# Fitting a minibinder to a bacterial tRNA-binding domain

We start from a 73-residue minibinder that lays its fifth strand along the edge of a strand in its target, a bacterial tRNA-binding domain-containing protein.

Target: MRVPLSWLREYVDLPATETGRDVQAKLVSAGLEVERVEQLGADLKGPLAVGQVLTIEELEGFKKPIRFCTVDVGQANGTGEPQEIVCGARNFSVGDKVVVVLPGAVLPGNFAIAARKTYGRTSHGMICSGDELGMGDDGSGGIIVLPPEYEVGTDAIELLELVDEVLDIAVTPDRGYCLSLRGIARETAIAYGLPLRDPALLDVPARTRSATR

Starting design: GRDLRVIEEEEEDPYNIGLTLEDEDGNIIKASYPKDADDDNAELYFKMSSGSFFAFLPAKFYEKDGKRYARVN

The predicted pose of the binder on its target:
Amino acid sequence: MRVPLSWLREYVDLPATETGRDVQAKLVSAGLEVERVEQLGADLKGPLAVGQVLTIEELEGFKKPIRFCTVDVGQANGTGEPQEIVCGARNFSVGDKVVVVLPGAVLPGNFAIAARKTYGRTSHGMICSGDELGMGDDGSGGIIVLPPEYEVGTDAIELLELVDEVLDIAVTPDRGYCLSLRGIARETAIAYGLPLRDPALLDVPARTRSATR
Amino acid sequence: GRDLRVIEEEEEDPYNIGLTLEDEDGNIIKASYPKDADDDNAELYFKMSSGSFFAFLPAKFYEKDGKRYARVN
């Protein structure tokens, strides 16, 4: 079972300095088997921003469909000028909110981003999928389309919680009552002597919804 | 880092060379790099599943026993 530390902090008011390894040690002493602590986004560096698609142009004369886009990223690019991006994904339209990675960024797997001449244009970054950000496949078959209320230029690393620690908890027969995320939150609250918050008003993080795959 | 064997090279577009690479397990990987790249400091671009996918790894090309390789970090 994979338990994000950011999710756990919504249920238990852990000390602000507590790390995933501190929580691991506490839960192990309480009799849970925490096999590892995974660092999500340890190699992730911005800039990543919420963008709004301004224009889409189909590029002619290539073997596969490819599009040249302009995207408003606000001041995230330091200029306020529209970001020019070559993109092969087709699951978005003008006006959609997207996640844009800018030159100088590093994505999970140490993939670096730079301006690149390709398809007769220069691409100044990339429009991202969930898989490329370490969020796993969201089933869209393309790039992330964000809620329309998200503000252009907002830091997407913070917004999407892409930097996190994940506890990988082994469930054994003698600990079967900890099969749920709520069960882990309860055991954590007990181990720290802290109250368990009411989760009824909290959204489940996207990583938690896909953690078993 | 990993060592990837260069199986095939062909022009991808006016600026880039397309590569067919083989990893240690025999998996085939498609990539590209700029025509003006320095063999000792190349940017090796990988096609991602999303289609929004011009991310790269730093690479060095080298030869061993008459075969061409790319070492990526």
């Amino acid at each position: 079972m994979r338990v994000p530390l950011s999710w756990l902090r919504e249920y238990v008011d852990l000390p602000a300095t507590e790390t995933g390894r501190d929580v691991q040690a506490k839960l192990v002493s309480a009799g849970l088997e925490v096999e590892r602590v995974e660092q999500l986004g340890a190699d992730l560096k911005g800039p990543l921003a919420v963008g709004q698609v301004l224009t889409i142009e189909e590029l002619e004369g290539f073997k596969k469909p490819i599009r040249f886009c302009t995207v408003d990223v606000g001041q995230a690019n330091g200029t306020g000028e529209p970001q020019e991006i070559v993109c092969g994904a087709r699951n978005f339209s003008v006006g959609d909110k997207v996640v844009v990675v800018l030159p100088g960024a590093v994505l999970p797997g140490n993939f670096a981003i730079a301006a690149r001449k390709t398809y007769g244009r220069t691409s100044h970054g990339m429009i991202c999928s969930g898989d490329e950000l370490g969020m796993g496949d969201d089933g869209s078959g393309g790039i992330i389309v964000l809620p329309p209320e998200y503000e252009v230029g907002t830091d997407a690393i913070e917004l999407l919680e892409l930097v996190d620690e994940v506890l990988d908890i082994a469930v054994t027969p003698d600990r079967g009552y900890c099969l749920s995320l709520r069960g882990i939150a309860r055991e954590t609250a007990i181990a720290y002597g802290l109250p368990l918050r009411d989760p009824a008003l909290l959204d489940v993080p996207a990583r938690t919804r896909s953690a078993t795959r | 880092g990993r060592d990837l064997r260069v199986i095939e090279e062909e022009e991808e577009d006016p600026y880039n060379i397309g590569l067919t690479l083989e990893d240690e397990d025999g998996n085939i990987i498609k990539a590209s790099y700029p025509k003006d790249a320095d063999d000792d400091n190349a940017e090796l671009y990988f096609k991602m599943s999303s289609g929004s996918f011009f991310a790269f790894l730093p690479a060095k090309f080298y030869e061993k026993d008459g075969k061409r390789y790319a070492r990526v970090n």

At that edge, binder Phe56 pairs backbone to backbone with target Ala112, while binder Phe46, Ala55 and Leu57 gather around target Phe111. The target's Arg116 rests against binder Tyr45 and hydrogen-bonds to binder Asn16 and Ser32. The loop leading into the binder's fifth strand reaches target Gly88, Ile127 and Glu132.

Every structure and outcome here comes from computer prediction, and none has been measured. Each round makes swaps in the template, the best binder so far, and is judged against it.

## Round 1

With Ser50→Gln/Phe53→Leu, predicted binding is weaker. In the template, Ser50 hydrogen-bonds to target Glu132, and its loop neighbor Phe53 only grazes target Lys64, Met126 and Glu132. The variant cannot be placed reliably. Glutamine may be too long to reproduce serine's bond, but we cannot separate the two swaps.

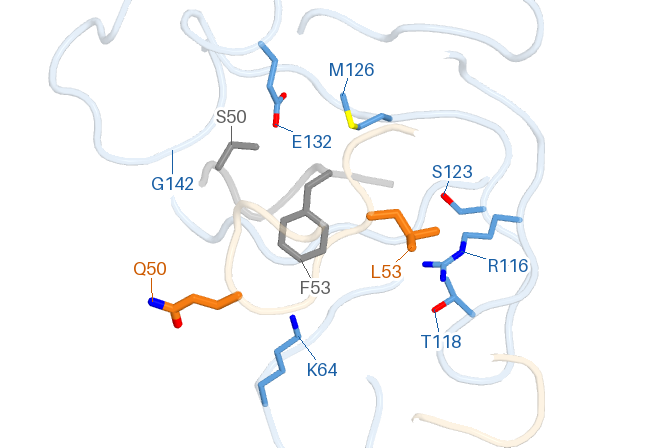
Ser50→Gln/Phe53→Leu is laid onto the template's pose near target Lys64, Met126 and Glu132, with old side chains gray, new ones orange and target residues blue. Each close-up shows one of several predicted models, with close polar atoms joined by dashes; some don't hold up in repeat predictions, and the text doesn't count them.

## Round 2

Ser50→Tyr/Leu57→Met lowers predicted affinity, and the binding position becomes uncertain. Tyrosine keeps a hydroxyl but holds it much farther out than the serine that bonds to target Glu132. Methionine replaces a branched side chain lying against target Asn110 and Phe111. Either could be responsible, though both losses so far are consistent with position 50 preferring something small.

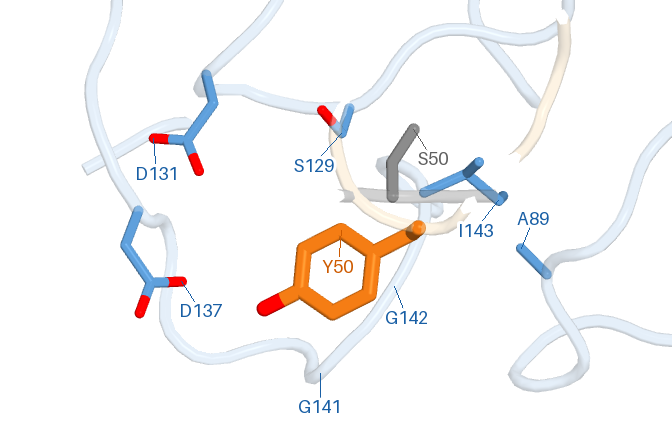
Ser50→Tyr is shown with target Ser129, Asp131 and Ile143.

## Round 3

Phe46→Ile is computed to be unfavorable. Phe46, on the binder's fourth strand, meets the ring of target Phe111, and with isoleucine no convincing complex emerges. Both side chains are hydrophobic, so the reach or flat face of the ring probably matters.

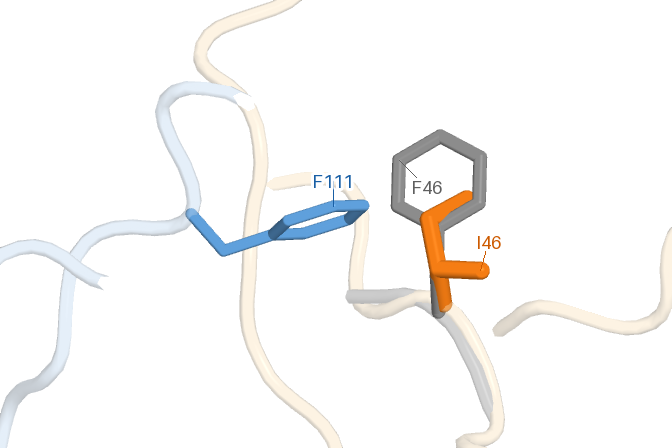
Phe46→Ile is shown beside target Phe111.

## Round 4

Predicted affinity falls with Ala55→Leu. Alanine's methyl group touches target Phe111, right beside the backbone pairing. The leucine variant has no dependable placement, which suggests that extra bulk holds the two strands apart.

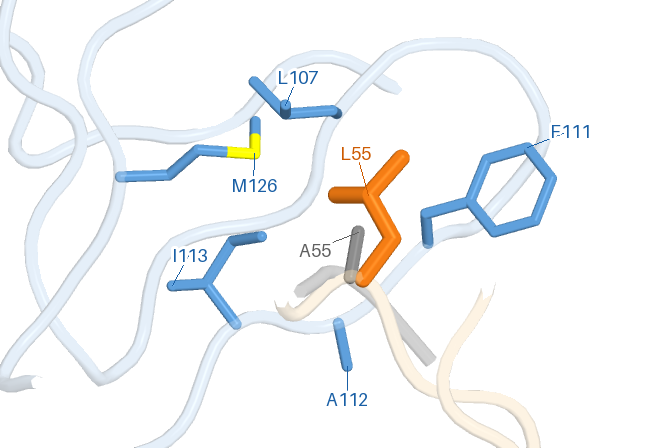
Ala55→Leu is shown with target Phe111, Ile113 and Met126.

## Round 5

For Ser52→Gly, predicted affinity is higher, and this becomes the template. Serine hydrogen-bonds to the backbone of target Ile127, whereas glycine makes no lasting contact, so the contacts do not explain the gain. Perhaps glycine, which permits backbone angles that other residues resist, lets the loop settle more comfortably.

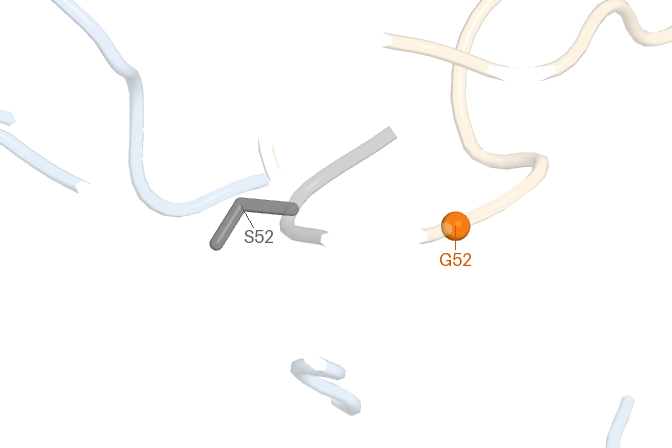
Ser52→Gly is shown with the old binder laid onto the new pose and no target residue close enough to draw.

## Round 6

Phe53→Tyr/Ala55→Met is predicted to be harmful. In this template, Phe53 hydrogen-bonds through its backbone to target Arg116, which tyrosine could in principle also do. Methionine enlarges the alanine facing target Phe111, as leucine did. The variant's position is unresolved, and crowding at 55 is plausible, although the added hydroxyl may contribute.

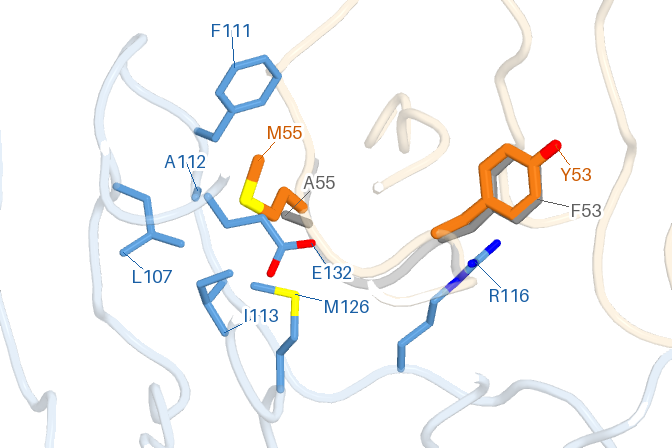
Phe53→Tyr/Ala55→Met is shown with target Phe111, Arg116 and Met126.

## Round 7

Leu57→Tyr makes predicted binding much weaker. Leucine lies against target Asn110 and Phe111, and tyrosine leaves us without a trustworthy model of the complex. A broad, rigid ring may simply not fit at this end of the paired strands.

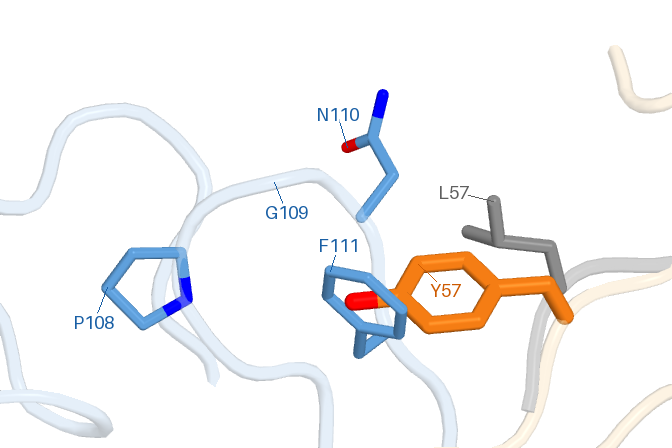
Leu57→Tyr is laid onto the template's pose beside target Gly109, Asn110 and Phe111.

## Round 8

With Tyr15→Phe/Leu57→Lys, predicted binding is stronger, and both swaps enter the template. Tyr15, in a binder loop, no longer holds its starting contact with target Lys117, but phenylalanine settles against that residue. Lys57 gives up leucine's contact with target Asn110, stays against Phe111 and adds a hydrogen bond to the backbone of Gly109. Binder Phe56 also picks up target Ala114.

Lysine seems well suited here, with a slender hydrocarbon stem for the ring and an amine for a backbone carbonyl. Still, the credit belongs to the pair.

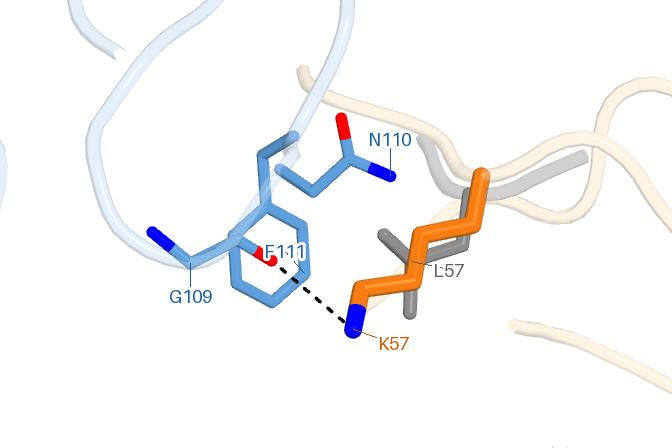
Leu57→Lys is shown with target Gly109, Asn110 and Phe111.

## Round 9

Predicted affinity falls sharply with Tyr45→Arg. The tyrosine, on the binder's fourth strand, lies against target Arg116, and an aromatic face is a good partner for arginine's flat, charged end. The swap removes that ring and brings like charges together, either of which might explain why no clear binding arrangement remains.

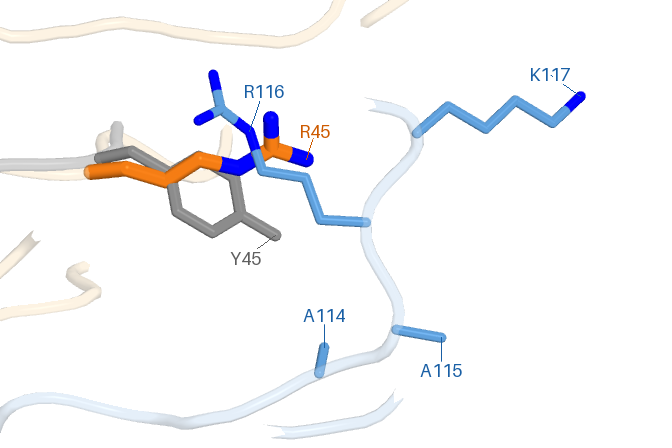
Tyr45→Arg is laid onto the template's pose near target Ala115, Arg116 and Lys117.

## Round 10

Phe53→Leu/Phe56→Leu is computed to be highly unfavorable. Phe53 bonds through its backbone to target Arg116, while Phe56 pairs with target Ala112 and covers Ala112, Ile113 and Ala114. Leucine has the same backbone groups, yet the variant cannot be positioned with any certainty. Lost ring surface is a likely cause, though we cannot say at which position.

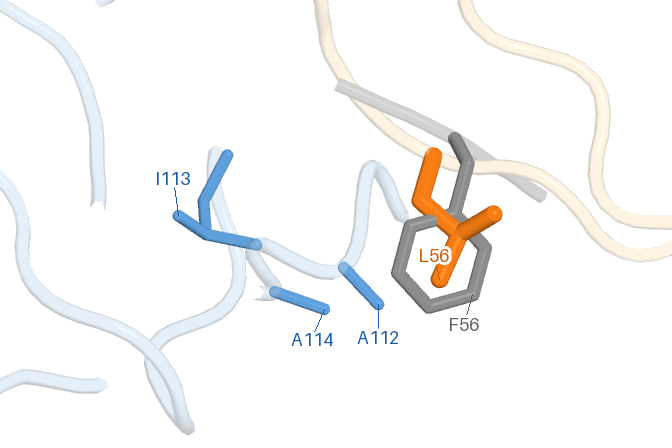
Phe56→Leu is shown with target Ala112, Ile113 and Ala114.

## Round 11

For Tyr45→Glu/Phe46→Lys, predicted affinity is far lower. Neighboring rings that rest on target Arg116 and Phe111, respectively, both give way to flexible, charged side chains. Glutamate could in principle form a salt bridge with the arginine, but no reliable complex appears. Either lost ring could account for that.

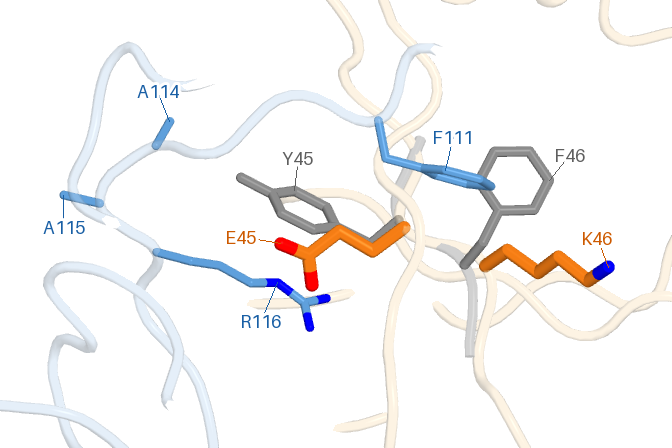
Tyr45→Glu/Phe46→Lys is laid onto the template's pose near target Phe111 and Arg116.

## Round 12

Tyr45→Asp is predicted to be very harmful. A negative charge replaces the ring against target Arg116, this time with Phe46 intact, and the placement is again unresolved. Since both signs of charge fare badly, the common problem appears to be losing tyrosine's broad surface.

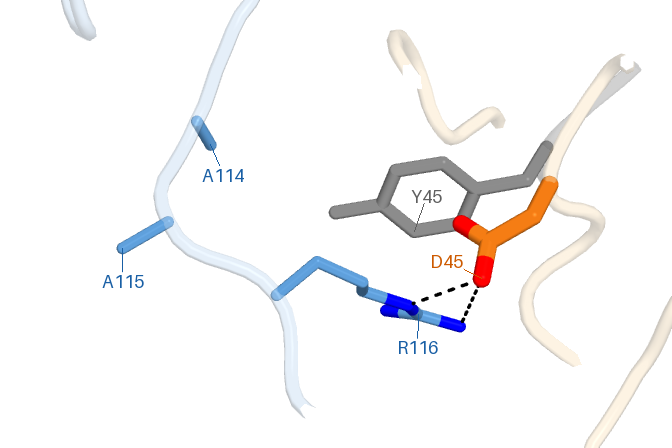
Tyr45→Asp is shown with target Ala114, Ala115 and Arg116.

## Round 13

With Phe54→Asn, predicted affinity rises substantially, giving us a new template. The phenylalanine, in the loop just before the binder's fifth strand, lies against target Val86, Cys87, Thr118 and Met126. Asn54 pairs its backbone with target Ala114 and hydrogen-bonds to the backbones of Ala114 and Ser123, as well as to the Ser123 side chain. It nestles against Ser123, Gly125 and Met126.

Elsewhere, binder Glu12 meets target Tyr119, and binder Ser50 touches target Cys128 and bonds to the backbone of Ile127. A small amide seems to suit this spot because it can satisfy polar groups that a phenyl ring cannot, while allowing the strand pairing to extend.

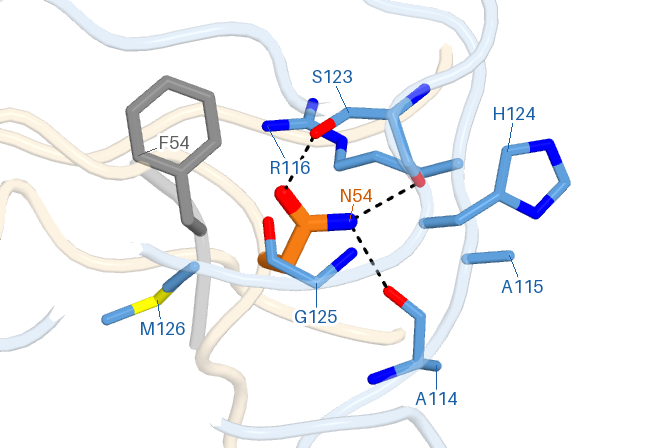
Phe54→Asn is shown with target Ala114, Ser123, Gly125 and Met126.

## Round 14

Predicted binding is much weaker with Tyr45→His/Ala55→Val. Histidine still rests on target Arg116, and valine adds target Ile113 to alanine's contacts with Phe111 and Met126. Binder Asp13 gains a hydrogen bond to target Thr118, but binder Met48 loses target Phe111 and Asn54 loses target Met126. Valine may nudge its neighbors aside, or histidine's smaller ring may cover the arginine less well. Both readings fit the earlier rounds.

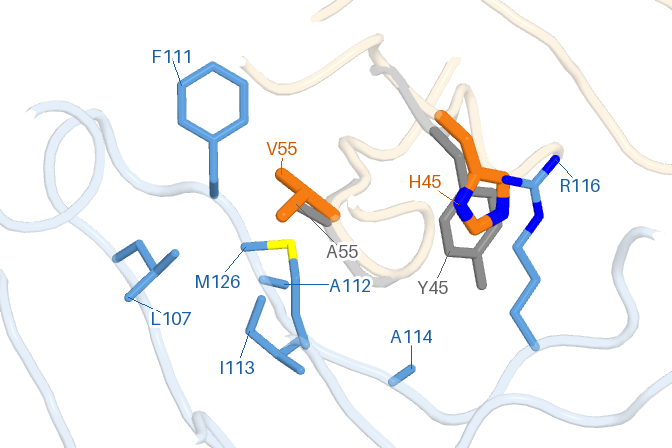
Tyr45→His/Ala55→Val is shown with target Phe111, Ile113, Arg116 and Met126.

## Round 15

Asn16→Tyr/Lys57→Arg gives a lower predicted affinity. Asn16, on the binder's second strand, hydrogen-bonds to target Arg116 and the backbone of Lys117, while tyrosine merely leans on Arg116. Arg57 keeps lysine's contacts with target Gly109 and Phe111 and adds Asn110.

Binder Phe53 gains target Thr118, and binder Asn73 makes a backbone hydrogen bond to target Asn110, but binder Glu12 and Asp13 let go of target Tyr119. Losing asparagine's bonds looks the likelier cause, although neither swap is tested alone.

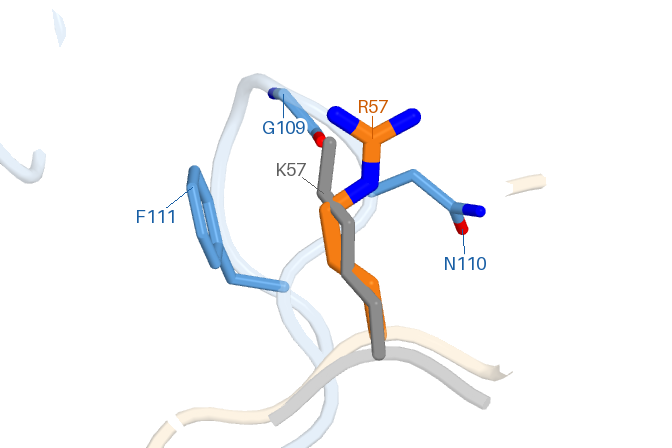
Lys57→Arg is shown with target Gly109, Asn110 and Phe111.

## The final design and what this target wants

The best design overall comes from round 13 and carries Tyr15→Phe/Ser52→Gly/Phe54→Asn/Leu57→Lys. Its predicted binding is far stronger than that of the start, and its interface is modelled with confidence.

Final design: GRDLRVIEEEEEDPFNIGLTLEDEDGNIIKASYPKDADDDNAELYFKMSSGGFNAFKPAKFYEKDGKRYARVN

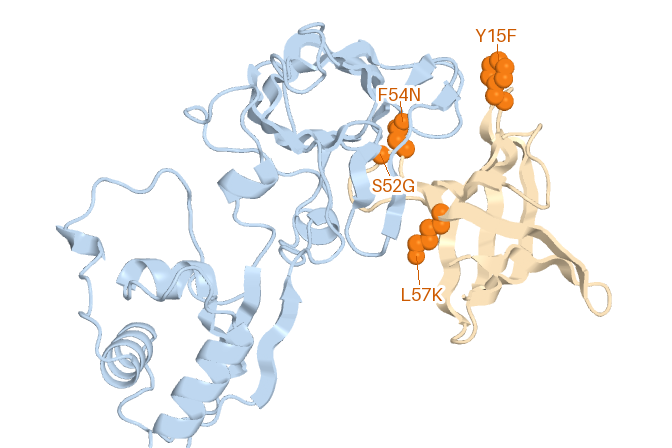
The whole final complex shows the target in pale blue, the binder in pale orange and the side chains that differ from the start as orange spheres.

The predictions favor a binder that pairs its backbone with target Ala112 and Ala114, using a phenylalanine at 56 to cover those residues and a small amide at 54 to bond with Ala114 and Ser123. Around target Phe111, they favor an aromatic ring at binder position 46, little more than a methyl at 55, and a slender lysine at 57 that also reaches the Gly109 backbone.

Target Arg116 is best served in these models by the broad ring of binder Tyr45 and hydrogen bonds from Asn16, with binder Phe15 against neighboring Lys117. In the binder's loop, the favored choices are a short serine at 50 for target Ile127 and Glu132, glycine at 52, and phenylalanine at 53, which ends up against target Ile66, Val86, Cys87 and Tyr119. Support for the choices at 15, 16, 50, 53, 56 and 57 is less direct, since it comes from paired swaps.

The predictions argue against either charge at 45, giving up the ring at 46, adding bulk at 55 and placing tyrosine at 57. They also argue against assuming that more hydrophobic surface is better, because at position 54 this target appears to prefer a small hydrogen-bonding side chain.